The starting design is a 124-residue nanobody against a cysteine methyltransferase from Flavobacteriales, and the modelling cannot say with confidence how it sits on that target. All structures and binding effects here are computed, not measured, so they may be mistaken.

Target sequence: MIIPIVQTKSEIANSIKKDLILEVELNGKMKFDQILDIINQKMGICYRLLNANVEYIDGNNFGSFQLRIYATHEESQQVEFFLNKNKLLNTTVEYTCRKYS

Starting nanobody: QVQLVESGGGLVQAGDSLRVSCAGSGFTFSPAAMGWFRQAPGKEREFVASILYKEFRLYADSVRGRFTISRDNAESMMYLQMNSLKPEDTAVYYCAATRDEYVLAIRERNYDYWGQGTQVTVSS

In silico complex, binder last:
């Protein structure tokens, strides 16, 4: 029997949670606290707030913030969809520990 | 009362294709998310695919590239096209729906409405 290669890169990586750094720019419409509640309370994604520069100007939230989240690829894709649908500029960077040789 | 009813299950050979359907009734058929889950004998129910609105699709790794989820809101239907079926795809397939656009669509606990399931059996 040939040993399947199925346990290689793709099948191992897709269900594994990774540390991701998420940067979001507020657009004056969604509130900072609302975004955090959706990510944590609705999506069930744990986060650590790393940095925030948020101002309340004329009734609206402006600025940016940075979260560390612990999420699978699928979870991070849905976070990105949520942010994009609400026109919140965002970037996500994977924090990768070197685990293979 | 919201009801979801699956159909289209059956017995097929490995390599065959099959399309299962989910009919919704009792509400406007525009839930934010719908999904397919499956349960093989003796195993926990697992995520297969989900679709948010008609735009964003998620698939389990085991089915990516072989299965396609779609919705027809005018007909209150959701579909799962299953190609290149394998014996390990044998399971009861359940459709599910939620009106909450903010919950993770891969988590079964986030779905409020469930069908009764349709059996798919893939023989070798």
């Amino acid at each position: 029997m040939i040993i399947p290669i199925v346990q290689t890169k793709s099948e191992i990586a897709n269900s594994i949670k990774k540390d991701l750094i998420l940067e979001v720019e507020l657009n004056g419409k969604m509130k900072f606290d609302q975004i955090l509640d959706i990510i944590n309370q609705k999506m069930g994604i744990c986060y650590r707030l790393l940095n925030a520069n948020v101002e309340y100007i004329d009734g609206n939230n402006f600025g940016s913030f940075q979260l560390r989240i612990y999420a699978t690829h699928e979870e991070s894709q849905q976070v990105e969809f949520f942010l994009n649908k609400n026109k919140l500029l965002n970037t996500t960077v994977e924090y990768t520990c070197r685990k293979y040789s | 009362q919201v009801q979801l009813v699956e159909s289209g299950g059956g017995l097929v050979q490995a390599g065959d294709s099959l399309r299962v359907s989910c009919a919704g009734s009792g509400f406007t058929f525009s839930p934010a998310a719908m999904g397919w889950f499956r349960q093989a004998p003796g195993k926990e129910r697992e995520f297969v695919a989900s679709i948010l609105y008609k735009e964003f699709r998620l698939y389990a790794d085991s089915v990516r590239g072989r299965f396609t989820i779609s919705r027809d809101n005018a007909e209150s239907m959701m579909y799962l096209q299953m190609n290149s079926l394998k014996p390990e795809d044998t399971a009861v397939y359940y459709c599910a729906a939620t009106r909450d656009e903010y919950v993770l669509a891969i988590r079964e606990r986030n779905y409020d409405y469930w069908g009764q399931g349709t059996q798919v059996t893939v023989s070798s």

Numbering runs sequentially along each chain, not by an antibody scheme. Every replacement is made in the nanobody, and each round is compared with the template, meaning the best design so far.

Round 1 puts phenylalanine in place of Tyr102 and tyrosine in place of Leu104, two CDR3 residues with no assignable contacts yet. Predicted affinity for the target, with the starting design as reference, decreases. The variant has no reliable placement either, so contacts cannot explain the drop, and neither replacement is kept.

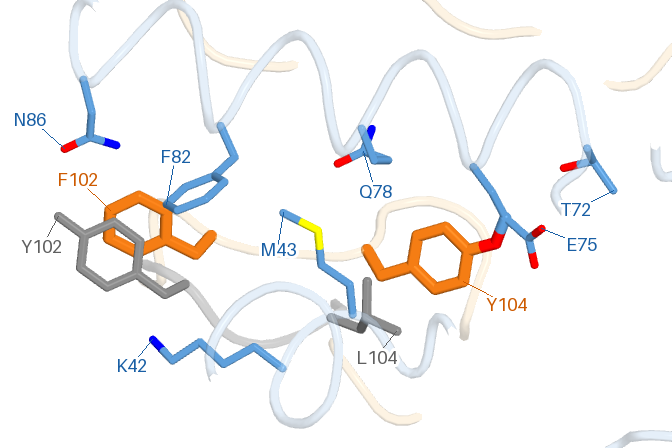
Phenylalanine in place of Tyr102 and tyrosine in place of Leu104, with old side chains gray, new ones orange, and target residues including Lys42, Met43, Gln78 and Phe82 blue. Throughout, dashed lines are the polar contacts of just the one model drawn; a bond that most other predictions lack is treated as absent in the text.

Round 2 tries phenylalanine in place of Tyr53 in CDR2 and leucine in place of Val103 in CDR3, again with no known contacts to go on. The variant looks like a better binder than the template in the prediction, and both replacements carry forward. A confident pose now appears: Phe53 rests against target Phe81 and Lys85, while Leu103 lies against target Lys42 and hydrogen-bonds through its backbone to target Gln78. Added hydrophobic packing plausibly helps, though neither replacement can be credited alone.

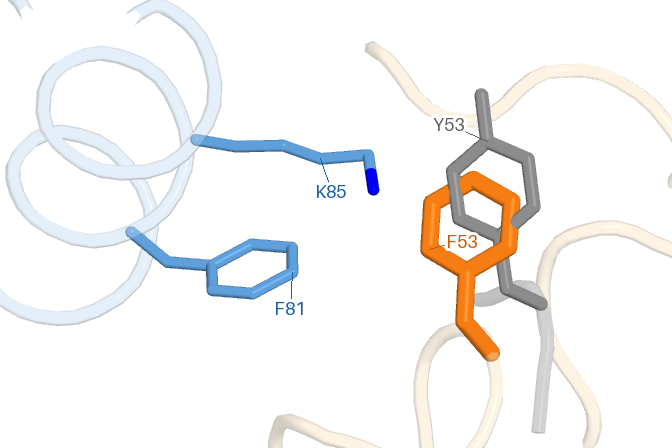
Phenylalanine in place of Tyr53, with target Phe81 and Lys85.

Round 3 puts histidine in place of Phe56, a CDR2 residue that touches target Gln77, Gln78 and Phe81. The variant's modelled engagement with the target likely fades. Its placement becomes uncertain, perhaps because a smaller, more polar ring is a poorer partner for target Phe81.

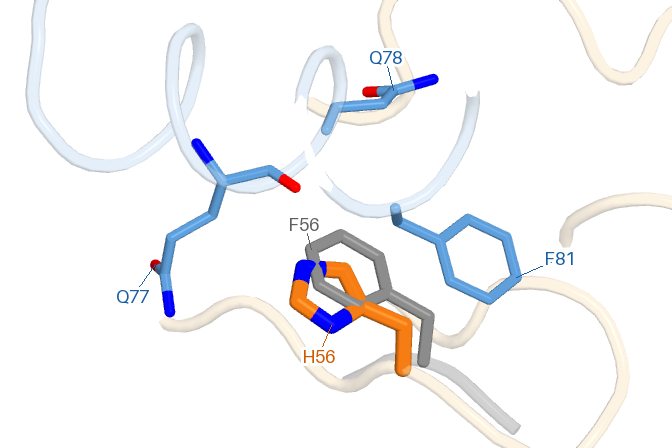
Histidine in place of Phe56, with target Gln77, Gln78 and Phe81.

Round 4 tests arginine in place of Tyr102, which in the template lies against target Ile38, Lys42 and Phe82. Set against the template, this variant is predicted to be a far weaker binder. No dependable pose emerges. Arginine probably loses the ring's packing while bringing a positive charge close to target Lys42.

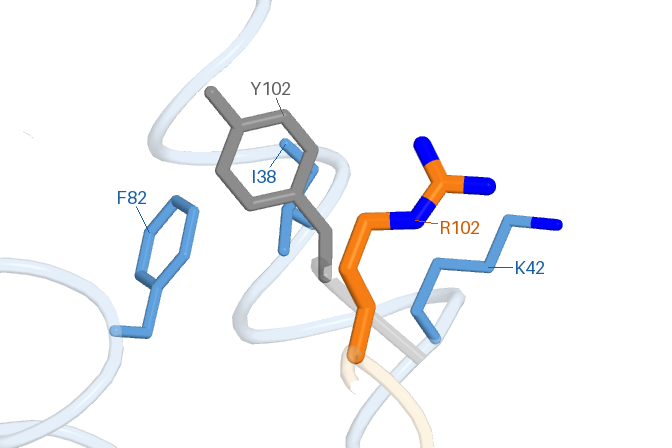
Arginine in place of Tyr102, with target Ile38, Lys42 and Phe82.

Round 5 combines tyrosine in place of Leu58 with histidine in place of Tyr59, both in CDR2. Leu58 only grazes target Glu74, Gln77 and Gln78, and Tyr59 just reaches that same glutamate. Where these replacements are made, computed affinity slips a long way. The binding mode is unresolved; a bulky ring at 58 might crowd the target, but the two effects cannot be separated.

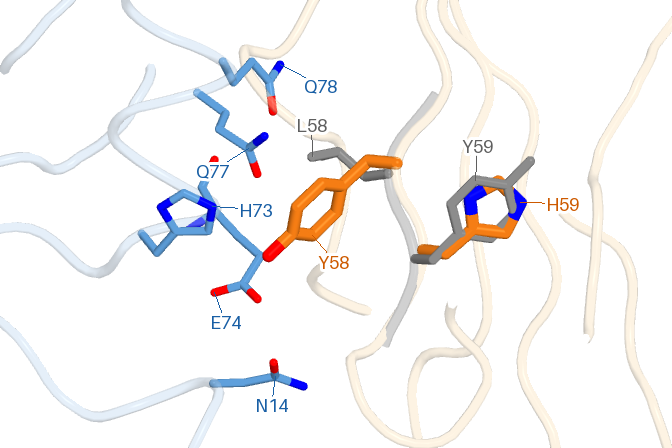
Tyrosine in place of Leu58 and histidine in place of Tyr59, overlaid on the template's pose, with target Glu74, Gln77 and Gln78.

Round 6 pairs histidine in place of Phe56 with aspartate in place of Glu101. Phe56 covers target Gln77, Gln78 and Phe81, whereas Glu101 in CDR3 merely brushes target Gln78 and Lys85. Predicted affinity, relative to the template, decreases sharply, and the variant cannot be placed reliably. Histidine alone cost less, which suggests that the shorter acid adds a penalty, although the light contacts of Glu101 do not explain why.

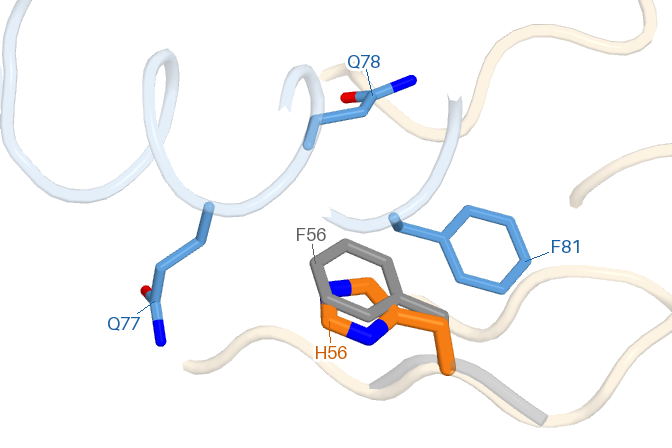
Histidine in place of Phe56, overlaid on the template's pose, with target Gln77, Gln78 and Phe81.

Round 7 puts glutamate in place of Leu104, which nestles against target Met43, Glu75 and Gln78. The modelled variant looks like a much worse binder than the template. It has no settled pose, and the likely trouble is a carboxylate next to target Glu75, where a nonpolar side chain used to fit.

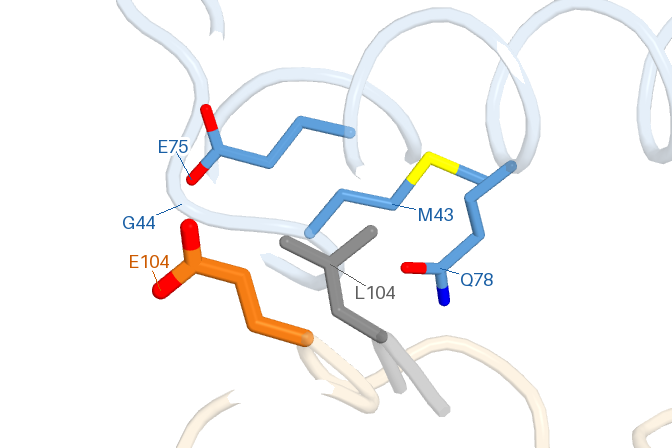
Glutamate in place of Leu104, with target Met43, Glu75 and Gln78.

Round 8 tries asparagine in place of Phe53, whose ring meets target Phe81 and Lys85. Engagement with the target, as predicted, likely fades. The new contacts are unknown, but a small amide presumably cannot match a phenyl ring against an aromatic side chain and the hydrocarbon stem of a lysine.

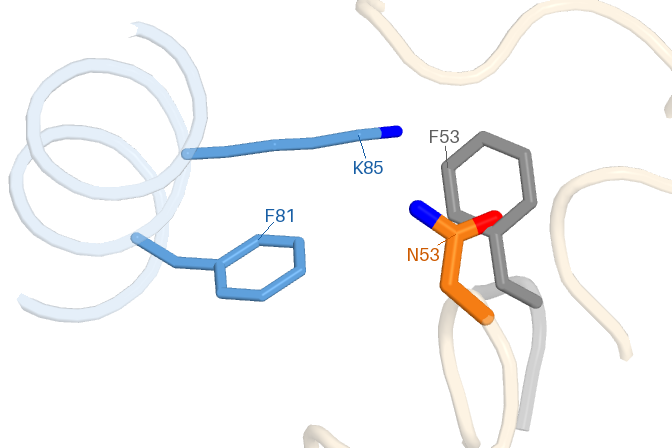
Asparagine in place of Phe53, with target Phe81 and Lys85.

Round 9 puts isoleucine in place of Leu58, which skims target Glu74, Gln77 and Gln78. Set against the template, the variant is computed to be a roughly equivalent binder. Ile58 leans on target Glu74, and this pose seems to accommodate either isomer. The template keeps leucine.

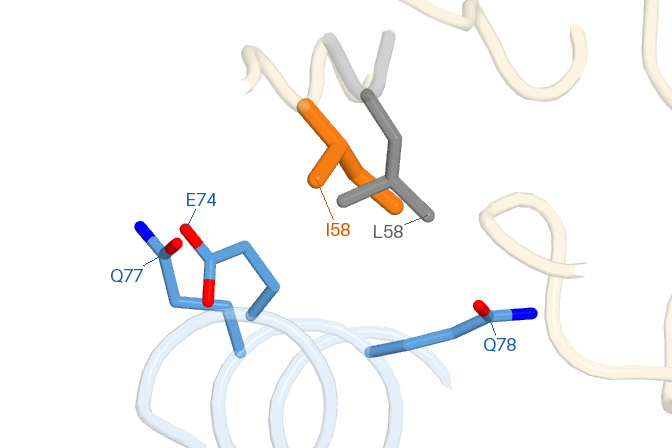
Isoleucine in place of Leu58, with target Glu74, Gln77 and Gln78.

Round 10 tests valine in place of Ala105, a CDR3 residue whose backbone hydrogen-bonds to target Gln78. With this replacement, predicted affinity climbs steeply, and the variant becomes the template. Val105 keeps the hydrogen bond and adds packing against the same glutamine. The pose also shifts, breaking a salt bridge between binder Arg64 and target Glu74. The closer fit apparently outweighs that loss.

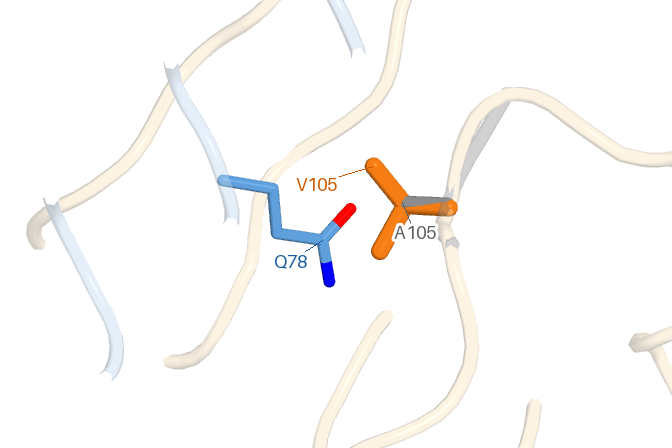
Valine in place of Ala105, with the previous binder overlaid on the new pose beside target Gln78.

Round 11 puts valine in place of both Phe53 and Tyr102. The first contacts target Phe81 and Lys85, the second target Ile38, Lys42 and Phe82. Expected affinity, with the new template as reference, decreases greatly. No convincing pose remains. Valine is hydrophobic but probably too short to stand in for these rings, though either replacement could account for most of the loss.

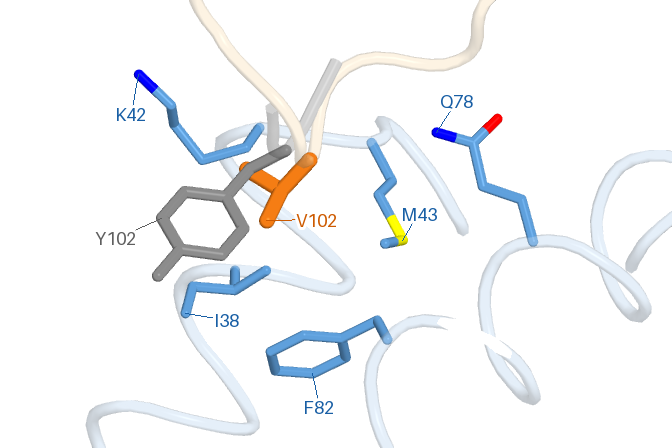
Valine in place of Tyr102, overlaid on the template's pose, with target Ile38, Lys42 and Phe82.

Round 12 tries proline in place of Val105, which holds target Gln78 by packing and a backbone hydrogen bond. In the prediction, this looks like a far worse binder than the template. Its position on the target is unclear. Proline lacks an amide hydrogen and restricts the backbone, so it may disrupt the hydrogen bond, the loop's shape or both.

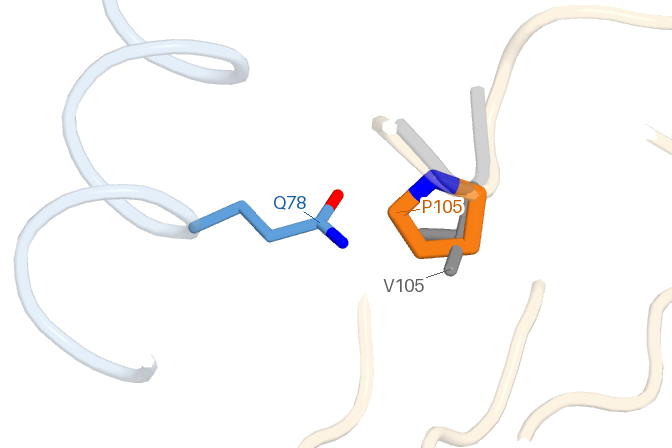
Proline in place of Val105, overlaid on the template's pose, with target Gln78.

Round 13 returns to isoleucine in place of Leu58, which in the current template sits against target Glu74. Modelled engagement with the target likely fades, and by a wide margin. Ile58 still touches that glutamate, but the pose moves: binder Arg64 regains its salt bridge to target Glu74, while binder Glu55 loses its own to target Lys85. The same replacement was neutral in round 9, so the pose adopted with Val105 seems less tolerant of branching near the backbone at 58.

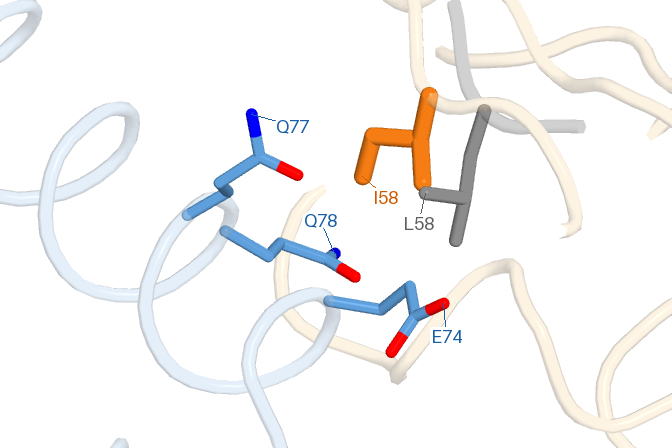
Isoleucine in place of Leu58, alongside target Glu74, Gln77 and Gln78.

Round 14 puts glycine in place of Tyr102, the ring against target Ile38, Lys42 and Phe82. Compared with the template, the variant is a much weaker predicted binder. It finds no trustworthy pose. Glycine brings no charge, so the missing ring may be the problem it shares with arginine, possibly compounded by a floppier loop.

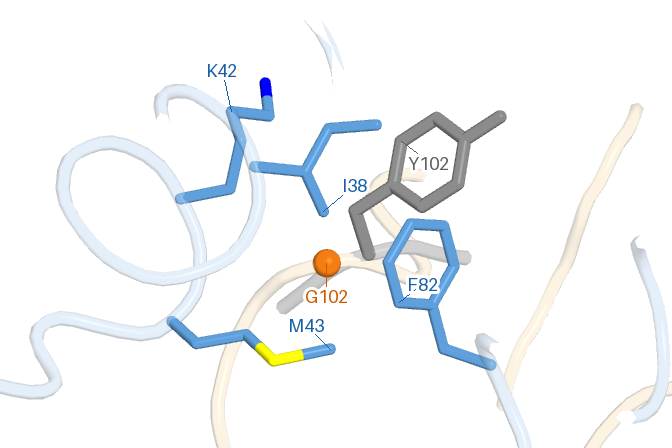
Glycine in place of Tyr102, overlaid on the template's pose, with target Ile38, Lys42 and Phe82.

Round 15 tests histidine in place of Leu58, the neighbour of target Glu74. Where this replacement is made, computed affinity slips badly. New contacts cannot be assigned, but the result fits a position that is particular about shape, where a flat, polar ring substitutes poorly for leucine.

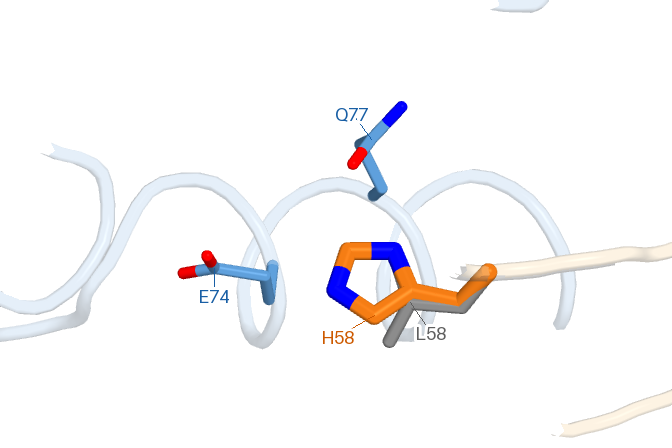
Histidine in place of Leu58, overlaid on the template's pose, with target Glu74 and Gln77.

Round 16 puts tyrosine in place of Arg107, a CDR3 residue salt-bridged to target Glu75. Predicted affinity, relative to the template, increases, and the replacement carries forward. Tyr107 both hydrogen-bonds to that glutamate and lies against it. Surface salt bridges often yield little once desolvation is paid for, so a polar contact with added packing may be worth more.

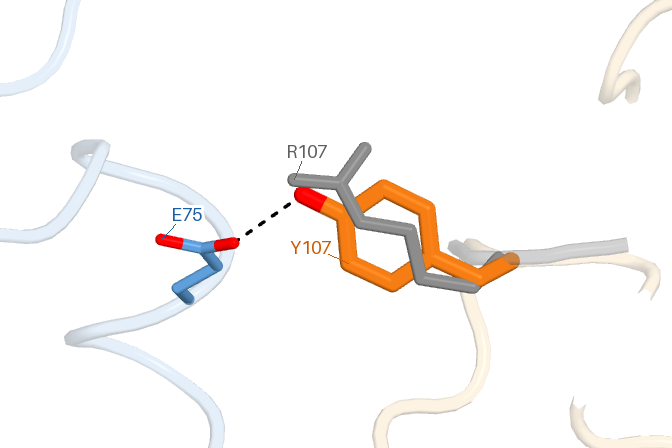
Tyrosine in place of Arg107, with target Glu75.

Round 17 combines phenylalanine in place of Leu52 with tyrosine in place of Phe56. Both CDR2 residues touch target Phe81, and Phe56 also reaches target Gln77 and Gln78. The modelled variant looks like a much worse binder than the template. Phe52 contacts target Gln78 and Phe81, while Tyr56 retains only the latter. Binder Glu55 loses its packing on target Phe81 and cedes its salt bridge with target Lys85 to binder Glu101, and Leu58 moves from target Glu74 to Gln77. Together, the larger side chains probably overcrowd this patch.

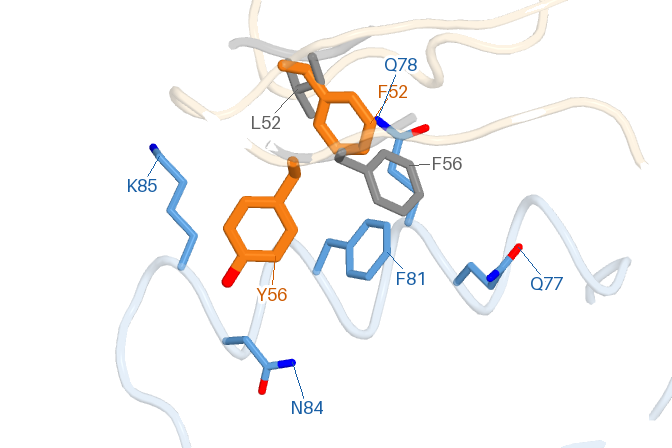
Phenylalanine in place of Leu52 and tyrosine in place of Phe56, with target Gln77, Gln78, Phe81 and Lys85.

The best design overall is the template from round 16, carrying Phe53, Leu103, Val105 and Tyr107. It is predicted to bind far better than the start, through a confidently modelled interface.

Final nanobody: QVQLVESGGGLVQAGDSLRVSCAGSGFTFSPAAMGWFRQAPGKEREFVASILFKEFRLYADSVRGRFTISRDNAESMMYLQMNSLKPEDTAVYYCAATRDEYLLVIYERNYDYWGQGTQVTVSS

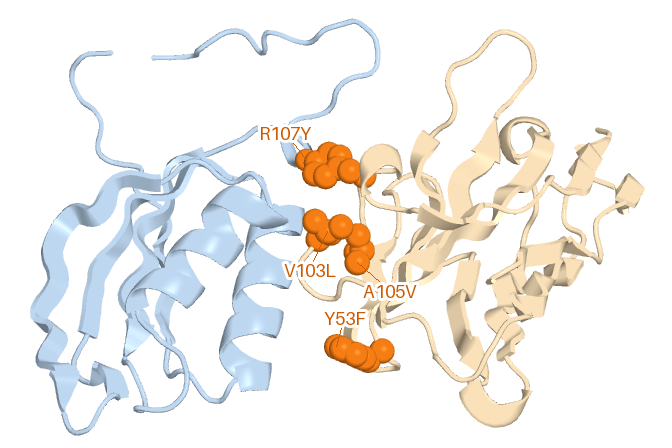
The whole final complex, with the target pale blue, the binder pale orange, and side chains that differ from the start as orange spheres.

What the predictions favor on this mostly helical site is closely fitted hydrophobic and aromatic packing from CDR2 and CDR3. In CDR2, Leu52, Phe53 and Phe56 gather around target Phe81, with plain phenyl rings preferred at 53 and 56, and leucine is the safest choice tried at 58. In CDR3, Tyr102 supplies a large ring for target Ile38, Lys42 and Phe82, and Leu104 a nonpolar side chain for target Met43 and Ile45. The backbones of Leu103 and Val105 hydrogen-bond to target Gln78, with valine adding packing, while Tyr107 suits target Glu75 better than arginine does. Salt bridges from binder Glu55 to target Lys85 and binder Asp100 to target Lys42 accompany this core, as does binder Ile106 against target Glu74, though none of these binder residues was varied.

The predictions argue against charged side chains at binder positions 102 and 104, smaller or more polar ones at 53, 56 and 102, proline at 105, rings at 58, and enlarging 52 and 56 together. They also suggest rechecking any apparently harmless replacement once the pose has moved.